Side-chain changes in a minibinder against a HicA family toxin

The target is a HicA family toxin from a type II toxin-antitoxin system of Exiguobacterium.

Target sequence: MKVSHTLKSTEREKLEIVAGLLQQAGYRAGKIDGQTGIHIVRLSREHVSSEQGERDRIQRIIEHFGIEGWAATFS

The site is mostly helical. Target residues I17, L21 and F65 offer a hydrophobic surface, accompanied by acidic E11, E13 and E16 and polar Q24 and H64. The binder is a helical protein of 89 residues.

Starting binder sequence: MSAEEAFEVKLKLAIRTIRYFRRKGKSPRQIGKALADLFGDFSDKELEKAKKILIKVLGEFGKRVFENILKLLFGEDNAEAKYEFLALQ

This is the structural model for those sequences.
């Protein structure tokens, strides 16, 4: 199972740090994109064994960093 | 990527993260929670090197963050012993 996360924040540096940490944890990170006021990054990973376990892991990161938007798509 | 290069990438990221959260008013305990997993695969030699660099670059604040990372990786009862052990490496 593959997951794709879309993270949104008003702070580009916050997303740069989160993307770096997740890359070190084995995620593939896309470019940080967006207009003034809102920045977006997509992060993906293969071989997810549990949808709920993945959501719980990312939820903790969302809470630690105060990420303003998050959506996950599993395929 | 060599093991040395991977260590340097992780450590630079850790320093950037500590500086970011320090500007946001987060405590060393809160920052350690965000970083513990980054250090989870470090050898004892890598932990010793990270300890020295974090103290050199970030002073007492870096020391306090590192202590909290050890508590999360090894448990409160073991972290003080681990910290002292790393000084002998």
């Amino acid at each position: 199972m593959k997951v794709s996360h879309t993270l949104k924040s008003t702070e580009r540096e916050k997303l740069e740090i989160v993307a770096g940490l997740l890359q070190q944890a084995g995620y593939r990170a896309g470019k940080i994109d967006g207009q003034t006021g809102i920045h977006i990054v997509r992060l993906s990973r293969e071989h997810v064994s549990s949808e709920q376990g993945e959501r719980d892991r990312i939820q903790r990161i969302i809470e630690h960093f105060g990420i303003e938007g998050w959506a996950a798509t599993f395929s | 990527m060599s093991a040395e290069e991977a260590f340097e990438v992780k450590l630079k990221l850790a320093i950037r993260t500590i500086r970011y959260f320090r500007r946001k008013g987060k405590s060393p305990r809160q920052i350690g929670k965000a970083l513990a997993d980054l250090f989870g695969d470090f050898s004892d030699k890598e932990l010793e090197k990270a300890k020295k660099i974090l103290i050199k670059v970030l002073g007492e604040f870096g020391k306090r963050v590192f202590e909290n990372i050890l508590k999360l990786l090894f448990g409160e009862d073991n972290a003080e012993a681990k910290y002292e052990f790393l000084a002998l490496q």

All structures and binding effects described here come from prediction rather than measurement. Each design is compared with the baseline, the best design up to that point, which is initially the starting sequence.

1. The first design changes Y to R at position 20 and F to M at position 21, both in binder helix 1. Y20 hydrogen-bonds to target E11 and lies against E13, K14 and I17, while F21 touches target H64 and F65. Predicted binding is greatly reduced, and the baseline stays. No reliable complex emerges, so new contacts cannot be read. Losing both aromatic rings may be the cause, but their effects are not separated.

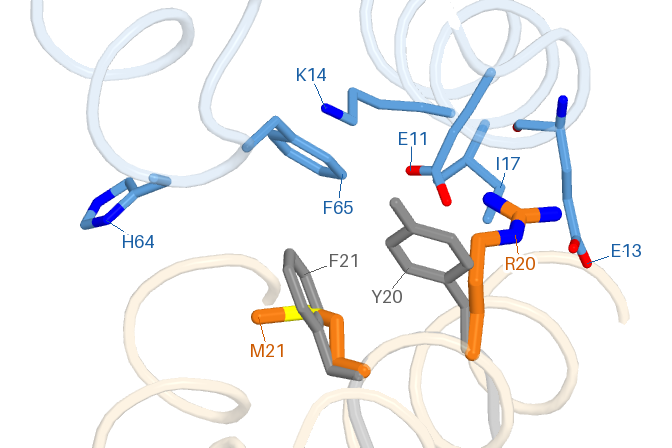
Y to R at 20 and F to M at 21, overlaid on the baseline pose, with old side chains gray, new ones orange and target E11, E13, K14, I17, H64 and F65 blue. These views use one predicted model apiece and draw its polar contacts as dashes; the text follows the consensus of the predictions, so the two can differ.

2. Helix 1 takes R to N at position 16, F to R at position 21 and K to R at position 24. R16 forms salt bridges with target E13 and E16, F21 rests on target H64 and F65, and K24 pairs with target E11. The result is sharply reduced predicted binding, and the changes are dropped. The binder's placement is uncertain. Asparagine cannot make salt bridges, and arginine may suit target F65 poorly, though neither explanation is tested alone.

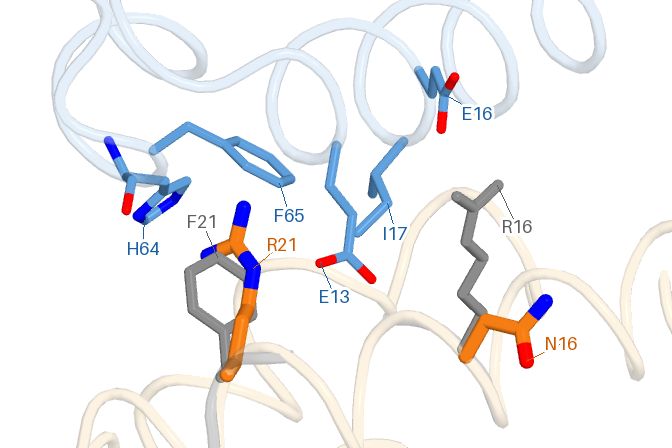
R to N at 16 and F to R at 21, overlaid on the baseline pose beside target E13, E16, I17, H64 and F65.

3. In helix 2, the change is K to E at position 33, where the lysine only grazes target H64. Predicted binding is improved, and this design becomes the baseline. E33 sits more fully against the histidine, which can carry positive charge and plausibly prefers an acidic neighbor to a basic one.

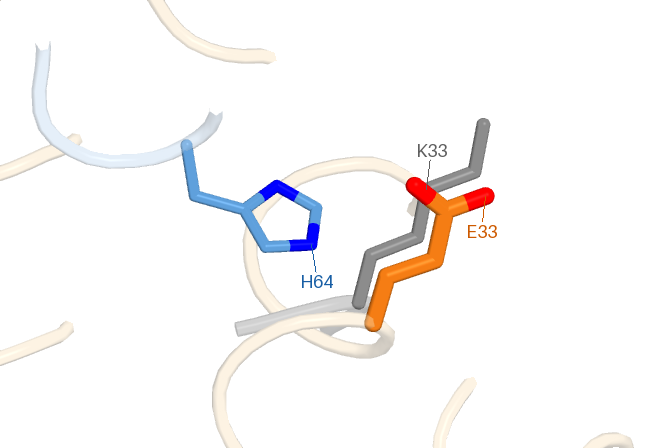
K to E at 33, beside target H64.

4. This design changes T to I at position 17 in helix 1, where the threonine contacts target I17. Predicted binding is strongly reduced, so threonine stays. The new isoleucine touches both target I17 and L21, an added contact that does not explain the loss. The larger side chain may crowd the interface, or the hydroxyl may matter.

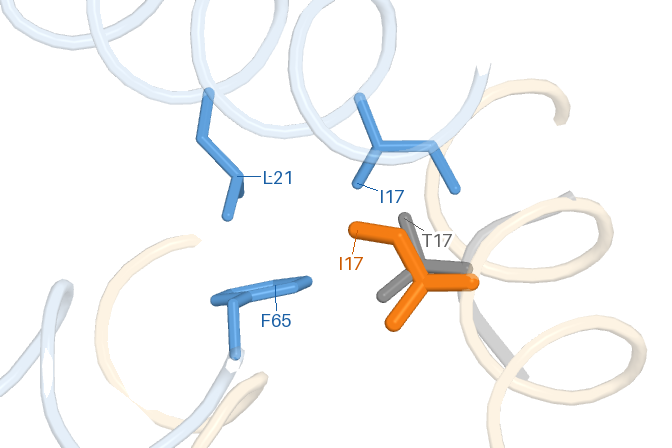
T to I at 17, with target I17, L21 and F65.

5. Helix 3 receives K to R at position 49, which has no lasting contact with the target. Predicted binding is essentially unchanged, and the baseline is kept. Arginine also stays clear of the target, and preserving a charge outside the interface probably alters little.

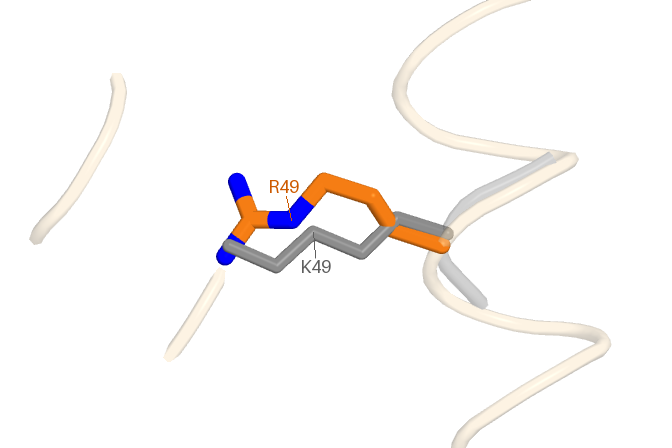
K to R at 49, with no target residue near enough to show.

6. The change is Y to M at position 20. In this baseline, the tyrosine hydrogen-bonds to target E11 and lies against E11, E13, K14, I17 and F65. Predicted binding is greatly reduced, and tyrosine is retained. Methionine keeps the other partners but loses target E11. Elsewhere, binder L13 gains target I17, binder T17 and A34 gain target F65, and binder F21 leaves target H64. Hydrophobic contact apparently cannot replace a ring that also presents a hydroxyl to the glutamate.

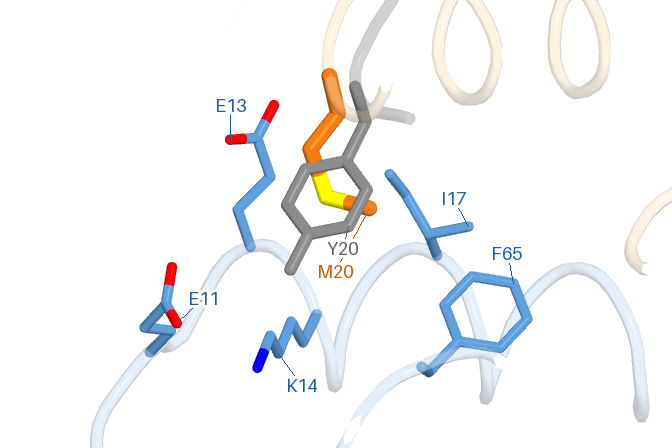
Y to M at 20, among target E11, E13, K14, I17 and F65.

7. This design combines Y to E at position 20, E to H at position 33 and A to Y at position 34. Y20 spans the target from E11 to F65, while E33 and A34 in helix 2 touch target H64. With predicted binding far reduced, the baseline holds. No dependable binding mode is found. A glutamate near target E11 and E13 could be repelled, and the other changes may add to the cost.

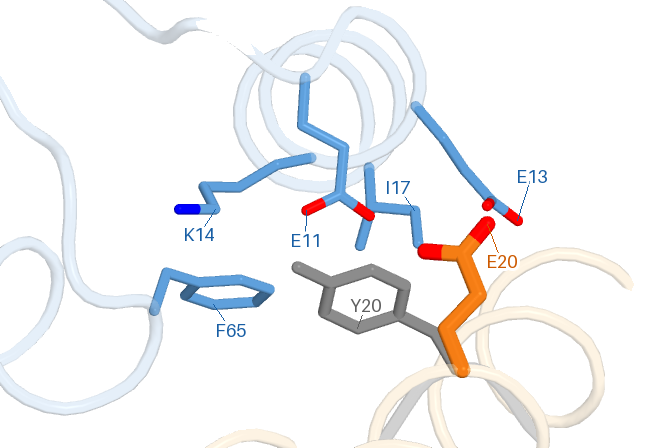
Y to E at 20, overlaid on the baseline pose near target E11, E13, K14, I17 and F65.

8. Helix 2 takes E to M at position 33 and L to F at position 38. E33 contacts target H64, and L38 contacts target L21 and Q24. Predicted binding is reduced, and neither change is kept. M33 still meets H64, while F38 keeps target L21 and trades Q24 for I61. Binder V9 gains target Q24, binder T17 and A34 gain target F65, and binder F21 loses H64. Either the missing charge or a shift caused by the bulkier ring could be responsible.

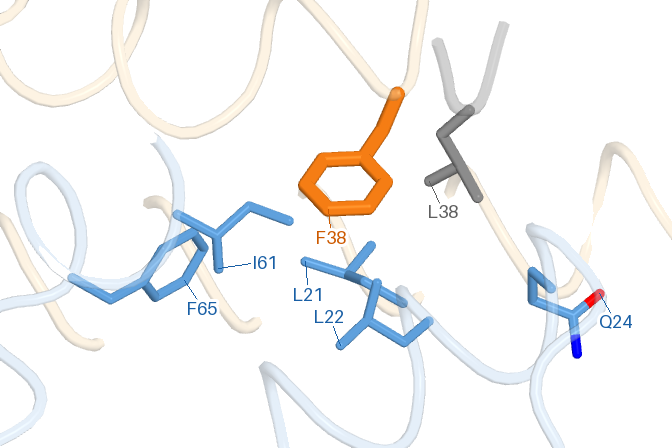
L to F at 38, with target L21, L22, Q24, I61 and F65.

9. The changes are E to L at position 8 in helix 1 and D to Q at position 41 in helix 2. Neither original residue touches the target consistently. The pair gives improved predicted binding and joins the baseline. L8 remains off the interface, but Q41 hydrogen-bonds to the backbone of target Q24, while binder L38 loses target L21. Glutamine's extra length and donor amide are a likely explanation, although L8 may contribute.

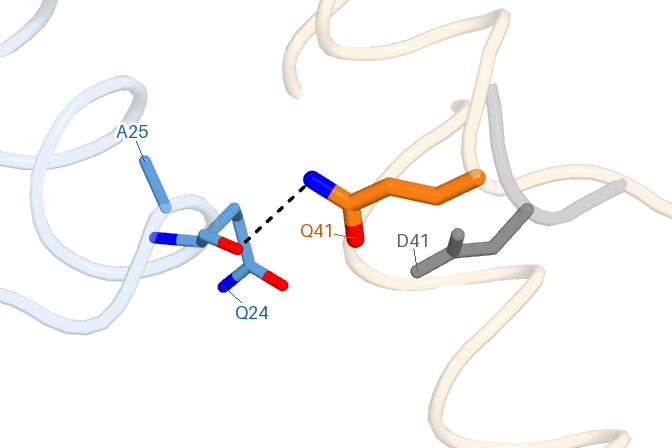
D to Q at 41, beside target Q24 and A25.

10. Helix 1 receives T to V at position 17, Y to H at position 20 and K to N at position 24. T17 touches target I17, while Y20 and K24 hold target E11 through a hydrogen bond and a salt bridge, respectively. Predicted binding is sharply reduced, leaving the baseline in place. V17 contacts target I17 and L21, H20 keeps only target E13 and I17, and N24 has no stable partner. Binder R23 also loses its salt bridge to target E13. Weaker pairing with the acidic patch probably matters, though valine may share the blame.

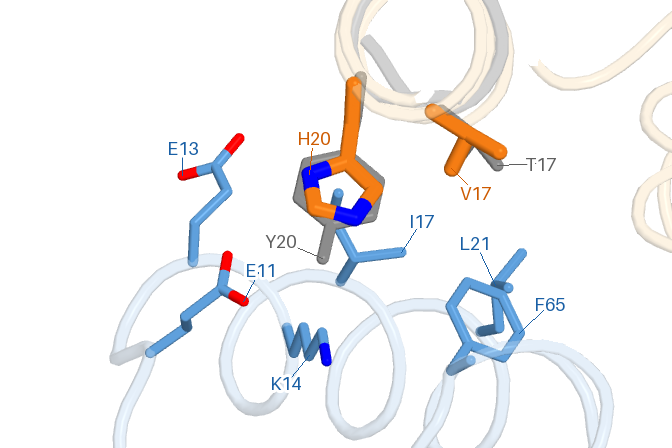
Y to H at 20 and T to V at 17, with target E11, E13, K14, I17, L21 and F65.

11. This design changes F to Q at position 21, where the ring rests on target H64 and F65. Predicted binding is about unchanged, so phenylalanine stays. Q21 hydrogen-bonds to H64 and still touches F65. Binder K26 gains a hydrogen bond to the H64 backbone, A34 gains F65, and Y20 loses its packing against target E11. The new polar contacts may offset the missing ring.

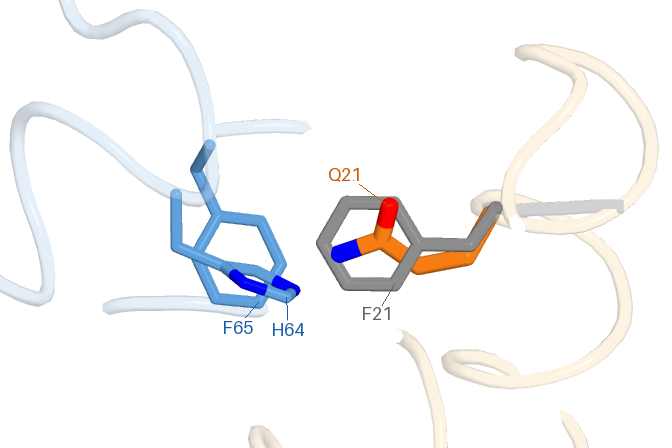
F to Q at 21, beside target H64 and F65.

12. The change is A to Y at position 34, where alanine lightly brushes target L21 and H64. Predicted binding is greatly reduced, and alanine is kept. Y34 lies against H64 and hydrogen-bonds to its backbone, but binder F21 loses H64 and Y20 loses its packing against target E11. The large ring seems to disturb the surrounding fit more than its hydrogen bond repays.

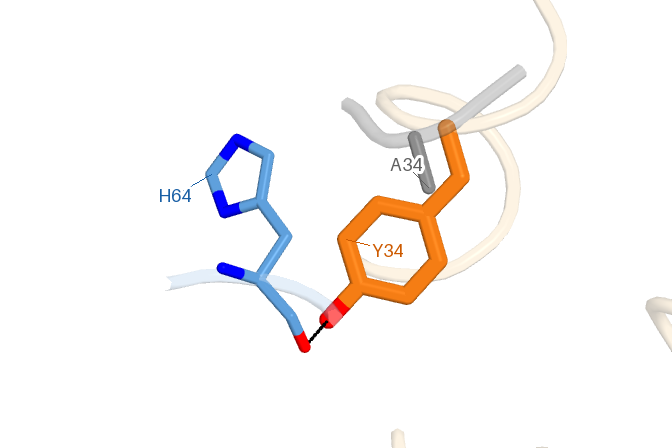
A to Y at 34, beside target H64.

13. This design combines Y to T at position 20, F to M at position 21 and L to Y at position 38. On the target, Y20 engages E11, E13, K14 and I17, F21 meets H64 and F65, and L38 touches Q24. The outcome is heavily reduced predicted binding, and nothing carries forward. The complex is too uncertain to interpret, but threonine is probably too short to do the tyrosine's work, whatever the other changes contribute.

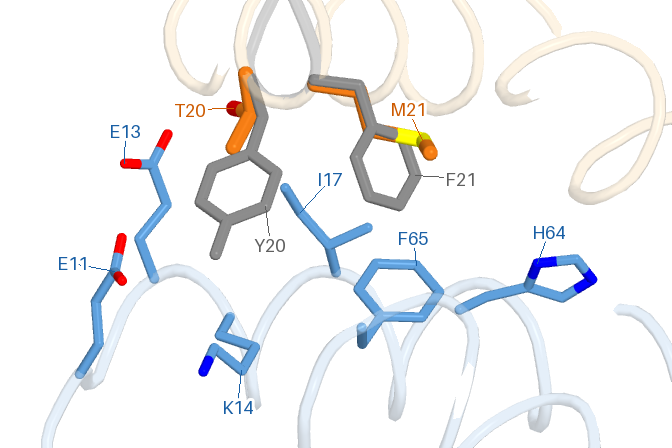
Y to T at 20 and F to M at 21, overlaid on the baseline pose near target E11, E13, K14, I17, H64 and F65.

14. The changes are L to M at position 11 and F to L at position 21 in helix 1, with L to A at position 72 in helix 4. Only F21 has steady target partners, H64 and F65. Predicted binding is improved, and all three enter the baseline. Binder L21 touches F65, while M11 and A72 stay off the interface. Binder T17 gains F65, L38 regains target L21, and Y20 loses packing against target E11 but keeps the hydrogen bond. The smaller leucine may let the helices settle better, though indirect effects of the other changes remain possible.

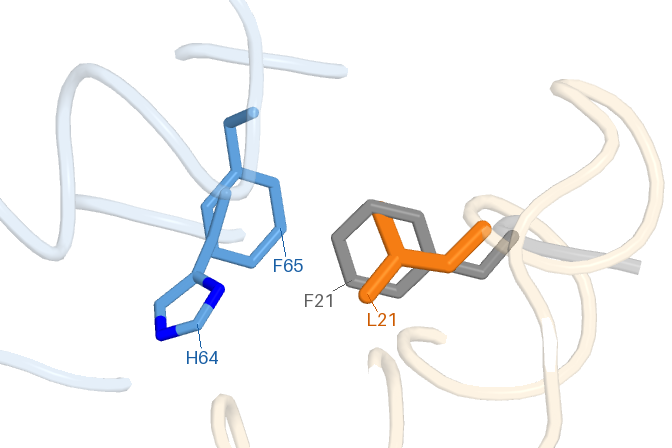
F to L at 21, beside target H64 and F65.

15. Helix 1 takes L to H at position 13 and Y to N at position 20. L13 covers target G20 and L21, while Y20 bonds to target E11 and touches E13, K14, I17 and F65. Predicted binding is strongly reduced, and the baseline stands. The binder cannot be placed reliably. Polar histidine may suit the hydrophobic surface poorly, and asparagine lacks tyrosine's reach.

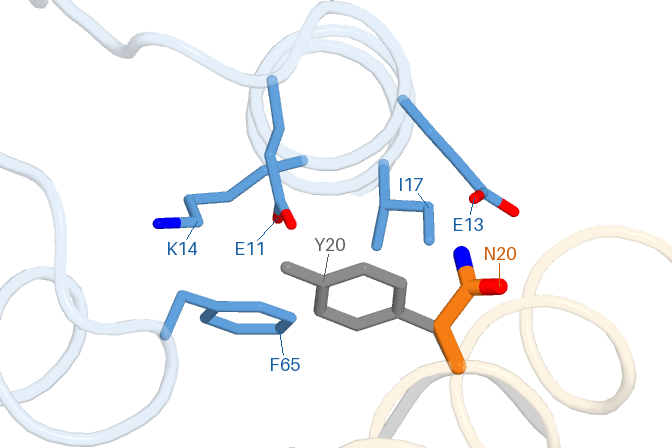
Y to N at 20, overlaid on the baseline pose near target E11, E13, K14, I17 and F65.

16. This design changes Y to A at position 20, L to Y at position 21 and A to H at position 34. Y20 bonds to target E11 and covers the neighboring helix, binder L21 touches target F65, and A34 touches target H64. Predicted binding is greatly reduced, so the changes are discarded. No trustworthy arrangement is obtained. Removing the ring at 20 and adding bulk at 34 are both plausible causes, given designs 6 and 12.

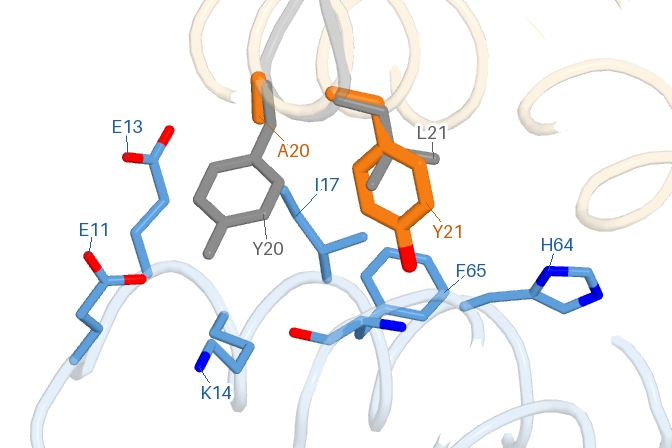
Y to A at 20 and L to Y at 21, overlaid on the baseline pose near target E11, E13, K14, I17, H64 and F65.

Design 14 is the best overall, carrying L8, M11, L21, E33, Q41 and A72. Its predicted binding is greatly improved over the start, and its interface is modelled with confidence.

Final binder sequence: MSAEEAFLVKMKLAIRTIRYLRRKGKSPRQIGEALADLFGQFSDKELEKAKKILIKVLGEFGKRVFENILKALFGEDNAEAKYEFLALQ

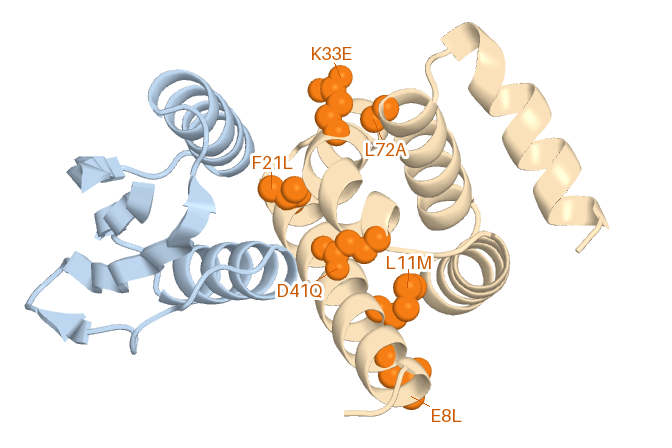
The whole final complex, with the target pale blue, the binder pale orange and side chains that differ from the start as orange spheres.

The predictions favor a binder whose helix 1 matches both the acidic and hydrophobic parts of the site. Tyrosine at 20 serves both, bonding to target E11 while covering target I17 and F65. Basic R16, R23 and K24 pair with the target's glutamates, and L13 covers target G20 and L21, although none of these binder positions is tested alone. Position 17 favors threonine. Position 21 needs no aromatic ring, since glutamine is tolerated and the best design has leucine.

On helix 2, the predictions favor glutamate at 33 and a small residue at 34, both beside target H64. With less direct support, they favor leucine at 38 and glutamine at 41, near target Q24. They argue against replacing Y20, putting a larger hydrophobic residue at 17 or adding bulk at 34, even when the change creates new contacts.